# Side-chain swaps in a minibinder for an Lrp/AsnC family regulator

Our target is an Lrp/AsnC family transcriptional regulator from Bacteroidota.

Target sequence: MTQLDATDIKILNVLQEEGRITNKALSEKLGLSTTPIFERMKRLEKDGVIAKYVALLNHKKIDRKLTVFVSISLKNHTRSYLEKFIEEMNQFKEVQEVYHIAGDFDYMLKIVTRDIETYQKFILANLSVNSNIAHVKSQFVLSRDKYTTAYKLDS

Starting binder sequence: GEKKTVDDNGIVTTDGLTISLNEDNNLIILIDGSFSEFTMVLPDAVAKRYKKSGYKLSLLEIFKQIESILQ

Predicted complex (target, then binder):
């Protein structure tokens, strides 16, 4: 397995901020011709270092104004019950992230809704009726002061 | 055994919802027919207003207070 070299790291650091950058612009930034850059990008994609390309949306401009971190403890922790819980959470479009965590709770969810009324409806319809959930603790995000998907890599 | 009401917005209010505030400013929400305990961490300003009301704000009013801070 080939490790990432310094040039790979420079490419990845740029792509994480400018996913639509052209090979020409990347060539100019790195001082390399376009052929080796293109070949490296294809290898990074083939090897799965670059998992996928997506647009990141401004959540306020798409009427997704509320983010809630939700801690959940379960009553029954056998494998079949855990798998059922995870499957159910993965089906909800409002649930963006599901984490199995250490500590007093079993899972942490990131739930995003239009507003708090929509959040209340989600809780009542989908969580309050789940017989395996012991406790649901909601923590409302008052402001998102930093958000990035980038991993800063050292070269 | 609580009665259903329908407000002017068509929202069904059931008397199976019971709310209280614990020492950590977590709102405890008990939903009749649910096996789960629901808690909600209140922003400090909302918790203070709920206490000043004599613990008489409804869940909807508490939600509106939270929403006002977000906006």
């Amino acid at each position: 397995m080939t490790q990432l070299d310094a040039t790979d790291i420079k490419i990845l650091n740029v792509l994480q901020e400018e996913g639509r950058i052209t090979n020409k612009a990347l060539s100019e930034k790195l001082g390399l011709s376009t052929t080796p850059i293109f070949e490296r990008m294809k290898r990074l994609e083939k090897d799965g270092v670059i998992a996928k390309y997506v647009a990141l949306l401004n959540h306020k401009k798409i009427d997704r104004k509320l983010t809630v971190f939700v801690s959940i403890s379960l009553k029954n922790h056998t494998r079949s019950y855990l798998e059922k819980f995870i499957e159910e959470m993965n089906q909800f479009k409002e649930v963006q992230e599901v984490y199995h965590i250490a500590g007093d709770f079993d899972y942490m969810l990131k739930i995003v809704t239009r507003d708090i009324e929509t959040y209340q409806k989600f809780i009542l319809a989908n969580l309050s009726v789940n017989s395996n959930i012991a406790h649901v603790k909601s923590q409302f995000v008052l402001s998102r002061d930093k958000y990035t998907t980038a991993y800063k890599l050292d070269s | 055994g609580e009665k259903k009401t329908v407000d002017d917005n068509g929202i069904v209010t059931t008397d199976g919802l019971t709310i209280s505030l614990n020492e950590d400013n977590n709102l405890i929400i008990l939903i009749d027919g649910s096996f789960s305990e629901f808690t909600m961490v209140l922003p400090d300003a909302v918790a203070k207003r709920y206490k000043k009301s004599g613990y008489k704000l409804s869940l909807l009013e508490i939600f509106k207070q939270i929403e006002s801070i977000l906006q």

Every structure and outcome here is a model's prediction, and none comes from an experiment.

## 1. P43Y

Under P43Y, predicted binding is far worse than for the starting design, our first template, meaning the best design so far. The binder's P43 sits in a loop against target L142. With tyrosine there, the binder cannot be placed reliably. Perhaps the loop needs proline's rigidity, or has no room for a large ring.

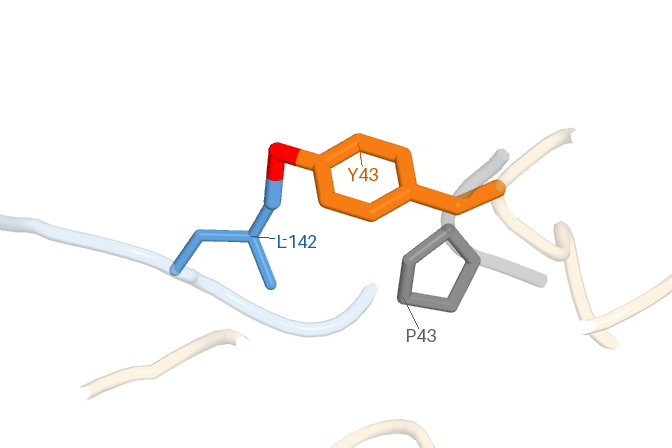
P43Y beside target L142, with the old side chain gray, the new one orange and the target's residues blue. In every panel, a dashed line is a polar contact in that particular model; the discussion ignores those that don't recur across predictions.

## 2. F38D and M40Q

In our computational screen, F38D with M40Q is predicted to weaken binding greatly. Both positions lie on the binder's fifth strand, where F38 nestles against target I123, L127, S128 and V136, and M40 meets target F140. The variant has no trustworthy bound structure, plausibly because polar groups are costly to bury against this largely greasy surface. We keep the template.

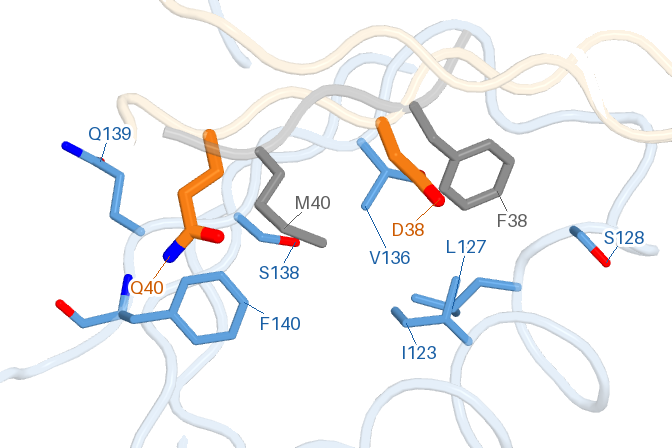
F38D and M40Q, laid onto the template's pose, near target I123, L127, V136 and F140.

## 3. F35P and F38L

For F35P with F38L, the affinity prediction shows no real departure from the template, which stays. In the binder's loop, P35 keeps the backbone hydrogen bond to target K75 and adds contact with S128 and V129. Binder L38 loses target L127 but retains I123, S128 and V136. A smaller hydrophobic residue seems tolerable at 38, at least alongside this proline.

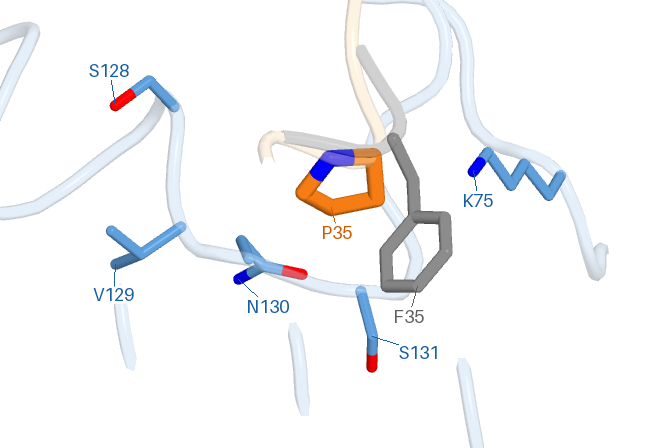
F35P with target K75, S128, V129 and S131.

## 4. T39M and V41H

For the binder in complex with the target, T39M with V41H is modelled as an affinity-reducing change, and we drop it. The backbone bonds to the target's strand survive, so look at the side chains. Binder M39 trades threonine's hydrogen bond to target H135 for contact with K137, while binder H41 loses valine's hold on target K137 and Q139. Either swap could be responsible.

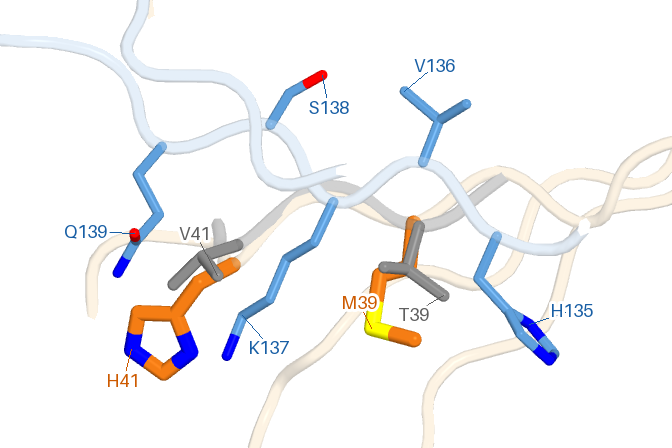
T39M and V41H along target residues H135 to Q139.

## 5. F35D

F35D in the binder is expected to raise affinity for the target. The loop's phenylalanine rests on target S131 and bonds to target K75 through its backbone. Aspartate instead forms a salt bridge with that lysine. This swap comes alone, so it earns the credit, and pairing opposite charges is the likely reason. The variant becomes our template.

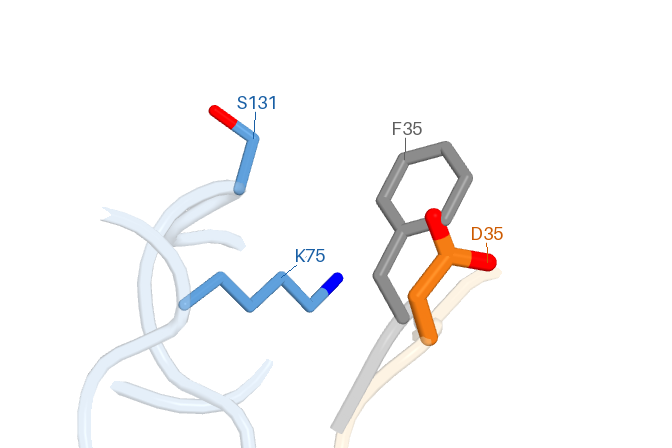
F35D with target K75 and S131.

## 6. S36M and L59Q

It would seem that S36M with L59Q leaves predicted affinity about where it was. The binder's M36 reaches target L127 and S128 but gives up serine's hydrogen bond to the I133 backbone. On the binder's second helix, Q59 gains a hydrogen bond to target Q120, while elsewhere binder I31 and S34 lose interactions. Gains and losses may cancel, and the template stands.

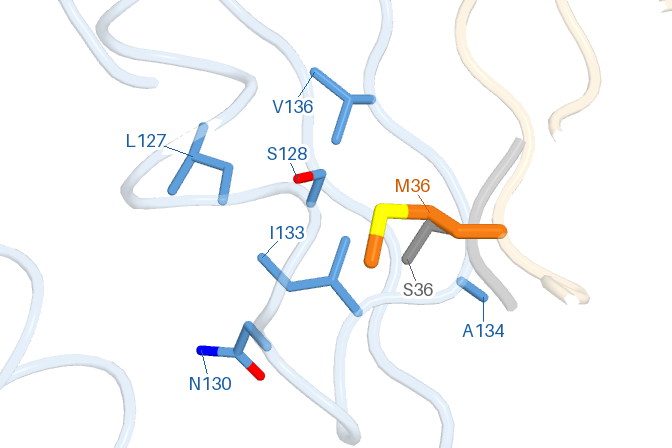
S36M near target L127, S128 and I133.

## 7. F38S, V41E and I66Y

Under F38S, V41E and I66Y together, computed binding is far worse, and we keep none. Serine removes the binder's large hydrophobic group at 38, glutamate replaces a valine lying against target K137 and Q139, and tyrosine adds bulk where isoleucine meets target I116 and F140. No dependable complex emerges. Variant 2 makes a polar residue at 38 a suspect, though neither variant isolates it.

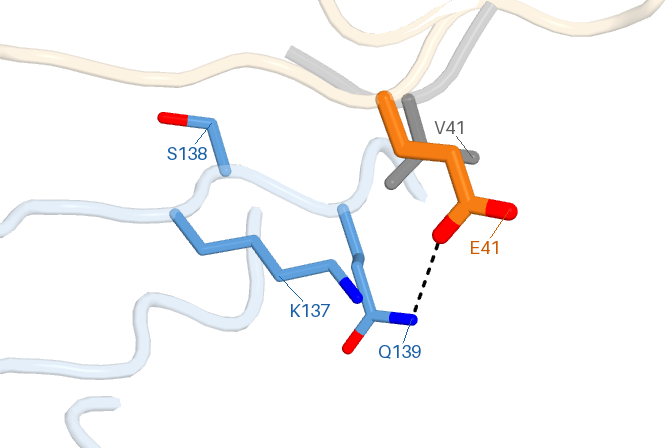
V41E with target K137, S138 and Q139.

## 8. T39S

Our screen predicts that T39S leaves binding essentially unchanged. In the current template, binder T39 engages the target only through backbone hydrogen bonds with V136 and S138, and serine preserves them. Binder V41 slips off target K137 at no evident cost. Threonine's methyl group appears dispensable, but the template keeps it.

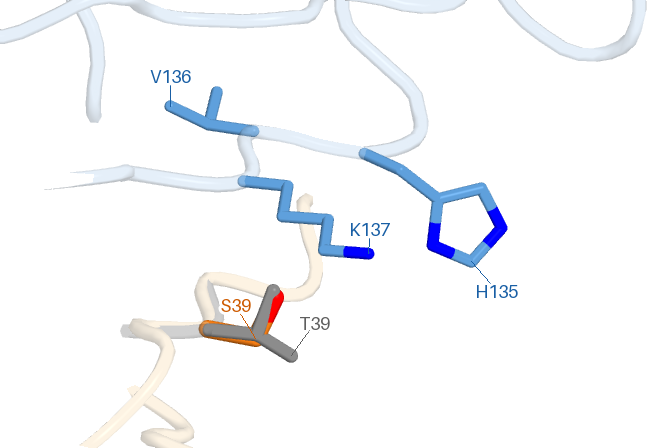
T39S beside target H135, V136 and K137.

## 9. T39Y, I69V and Q71W

For T39Y, I69V and Q71W, the affinity prediction is a decline from the template, so we set them aside. Binder Y39 spreads over target F105, H135 and K137. However, binder V69 only grazes target L142, and binder P43 loses it altogether. At the binder's tip, W71 exchanges a backbone hydrogen bond to target K60 for contact with K65. The looser grip around L142 may outweigh the added packing.

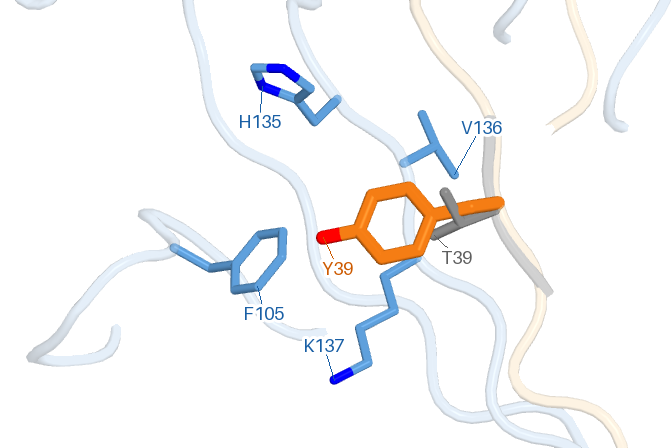
T39Y with target F105, H135, V136 and K137.

## 10. T39E and L70I

In the modelled complex, T39E with L70I is an affinity-enhancing change. Binder E39 keeps the backbone pairing, hydrogen-bonds to target H135 and lies against both H135 and K137. An acid may suit that neighborhood, though no salt bridge appears. At binder position 70, contact shifts from target L66 to L142. We cannot divide the credit, and both swaps enter the template.

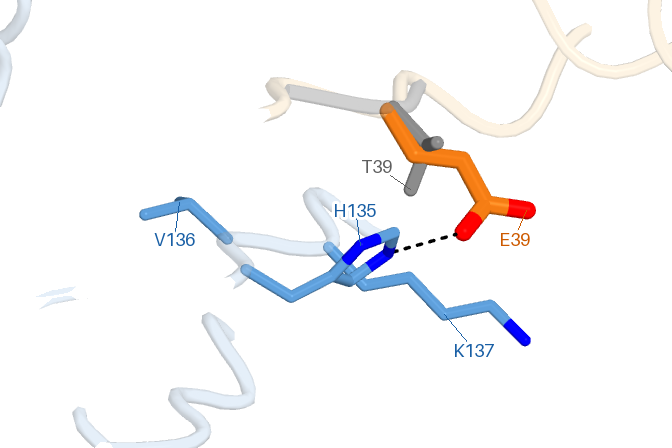
T39E beside target H135, V136 and K137.

## 11. S36V, E37V and I69F

S36V, E37V and I69F in the binder are expected to raise affinity. V36 gives up a hydrogen bond to target I133 but touches both I133 and S128. Binder V37 likewise loses a hydrogen bond to target H135, keeping its packing and backbone pairing. Binder F69 stays on target L142, and binder F38 now reaches target L124. Better nonpolar packing may repay the lost bonds. All three swaps join the template.

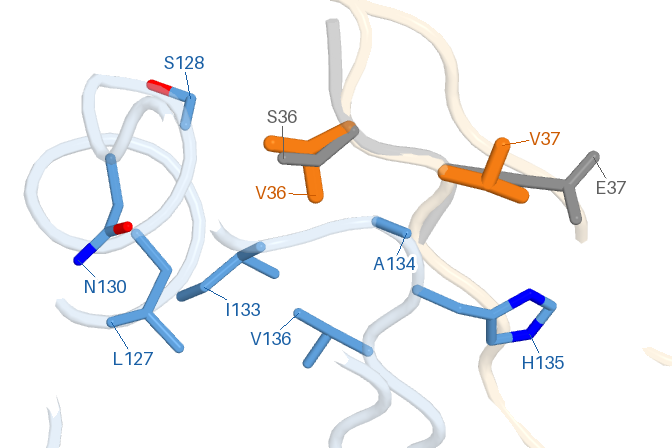
S36V and E37V near target S128, I133, A134 and H135.

## 12. V37N, F38V and M40W

It would seem that V37N, F38V and M40W leave predicted affinity lower, so the template holds. Binder N37 makes the same contacts as valine, and W40 extends to target I116, Y119 and Q120. But binder V38 retains only target I123, letting go of L124, L127, S128 and V136. Extra bulk at 40 apparently cannot make up for a short side chain at 38, although the tryptophan could itself be a burden.

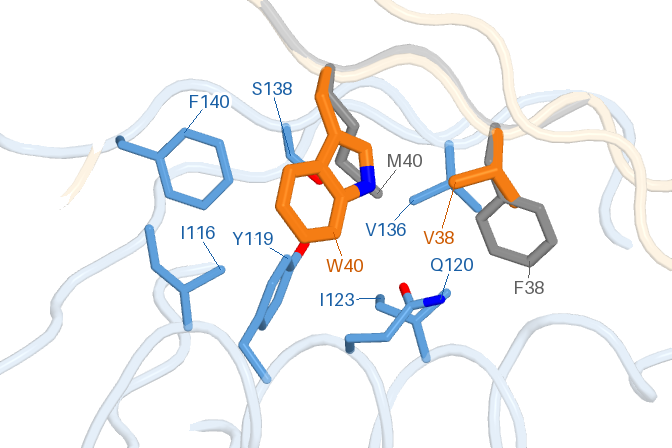
M40W and F38V among target I116, Y119, Q120, I123, V136 and F140.

## 13. V41L, E67K and F69H

Under V41L, E67K and F69H, predicted binding is far worse, and we discard the set. Binder L41 loses target K137 and Q139, just as histidine does in variant 4. Binder E67 touches target I116 and hydrogen-bonds to its backbone, whereas K67 finds no stable partner. Binder H69 still meets target L142. The contacts therefore point toward 41 and 67, without separating them.

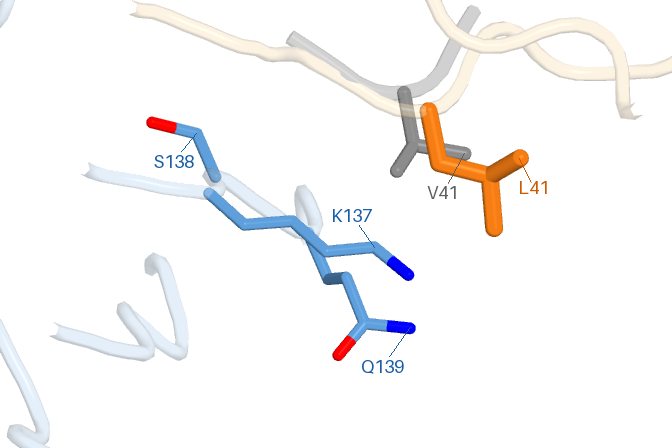
V41L with target K137, S138 and Q139.

## 14. I31V, F63Y and F69D

In our screen, I31V, F63Y and F69D are predicted to leave binding about the same. On the binder's fourth strand, the shorter V31 draws back from target L124, while on its second helix Y63 adds a hydrogen bond to target Q120. These effects may offset each other. Notice that even aspartate at binder position 69 maintains contact with target L142. The template is unchanged.

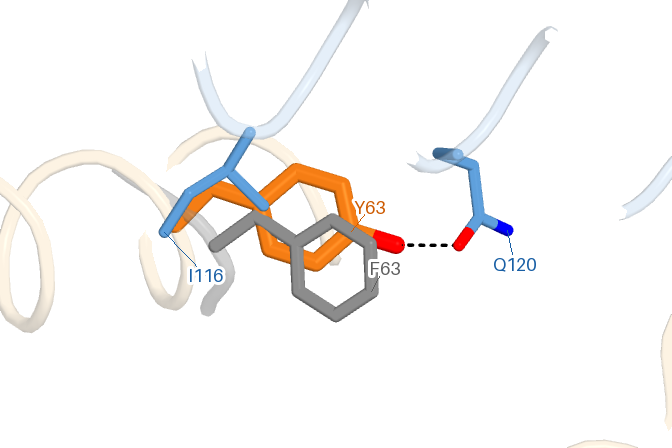
F63Y with target I116 and Q120.

## 15. S34Q and F63M

For S34Q with F63M, predicted affinity stays roughly level with the template, and neither is carried forward. Binder Q34 still hydrogen-bonds to target S128, and binder M63 covers target I116 and Q120 as phenylalanine does. Some packing is gained and some lost elsewhere. Each replacement seems able to do its predecessor's job, suggesting that 63 needs no aromatic ring.

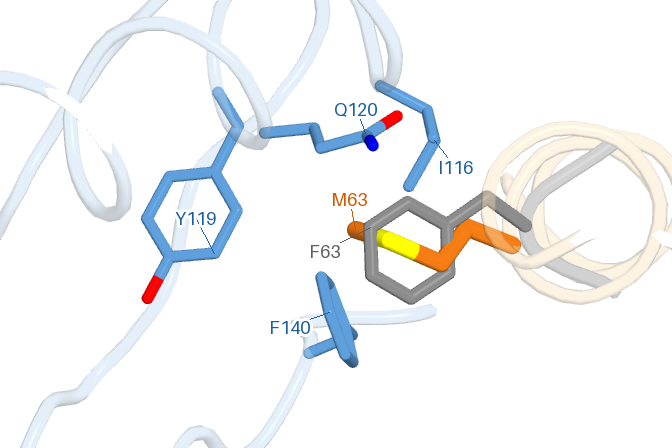
F63M among target I116, Y119, Q120 and F140.

## 16. D35T and E67L

For the modelled complex, D35T with E67L is an affinity-reducing change, so we keep both acids. Binder T35 offers target K75 a hydrogen bond in place of the salt bridge. Binder L67 still touches target I116, but its side chain cannot bond to that residue's backbone. A cost for losing the charge pair would agree with variant 5, though either swap may contribute.

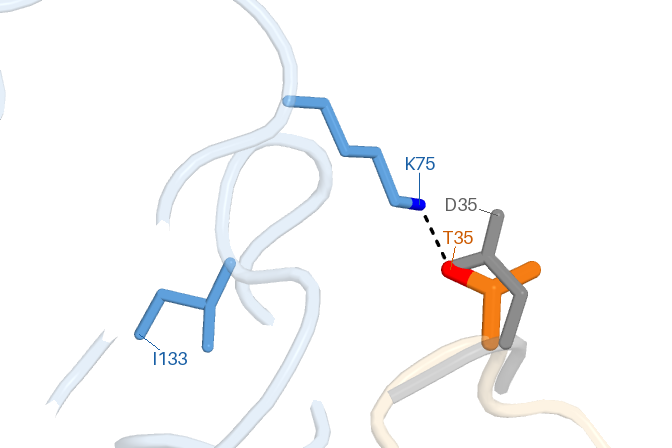
D35T with target K75 and I133.

## 17. L59F

L59F in the binder is expected to lower affinity, and the leucine stays. Both side chains rest against target Q120 from the binder's second helix. Binder F38 loses target L124, but that also happens in variant 14 with no net penalty. The contacts do not really explain this result.

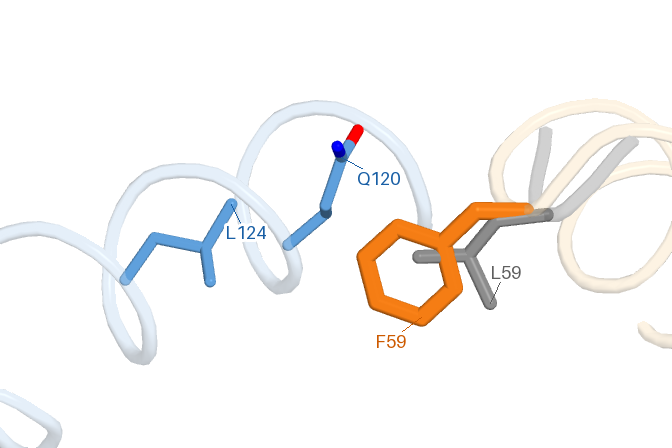
L59F with target Q120 and L124.

## The final design and what the predictions favor

The best design overall is variant 11, carrying F35D, S36V, E37V, T39E, I69F and L70I. It is predicted to bind far better than the start, and its interface is modelled with confidence.

Final binder sequence: GEKKTVDDNGIVTTDGLTISLNEDNNLIILIDGSDVVFEMVLPDAVAKRYKKSGYKLSLLEIFKQIESFIQ

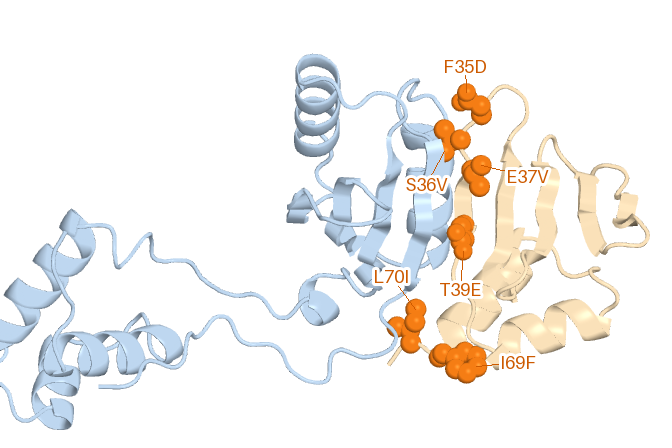
The whole final complex, with the target pale blue, the binder pale orange and side chains that differ from the start as orange spheres.

So what does this target want? The predictions favor a binder whose backbone at 37, 39 and 41 pairs with target A134, V136 and S138. Between those positions, they favor a sizeable hydrophobic residue at 38, phenylalanine or possibly leucine, facing the target's helix around I123, and methionine at 40 against target F140. Valine suits binder position 41, where both leucine and histidine lose the packing.

They also favor well-placed acids on the binder. D35 opposite target K75 has the cleanest support. E39 beside target H135 and E67 at the backbone of target I116 are supported only by combined swaps, as are the binder's valines at 36 and 37. Binder F63 and I66 cover target I116, while binder F69 and I70 cover target L142, with some latitude at 63 and 69.

The predictions argue against tyrosine at binder position 43 and phenylalanine at 59, each tested alone. With less certainty about the individual swaps, they also disfavor small or polar residues at 38, replacing V41, and giving up the acids at 35 and 67.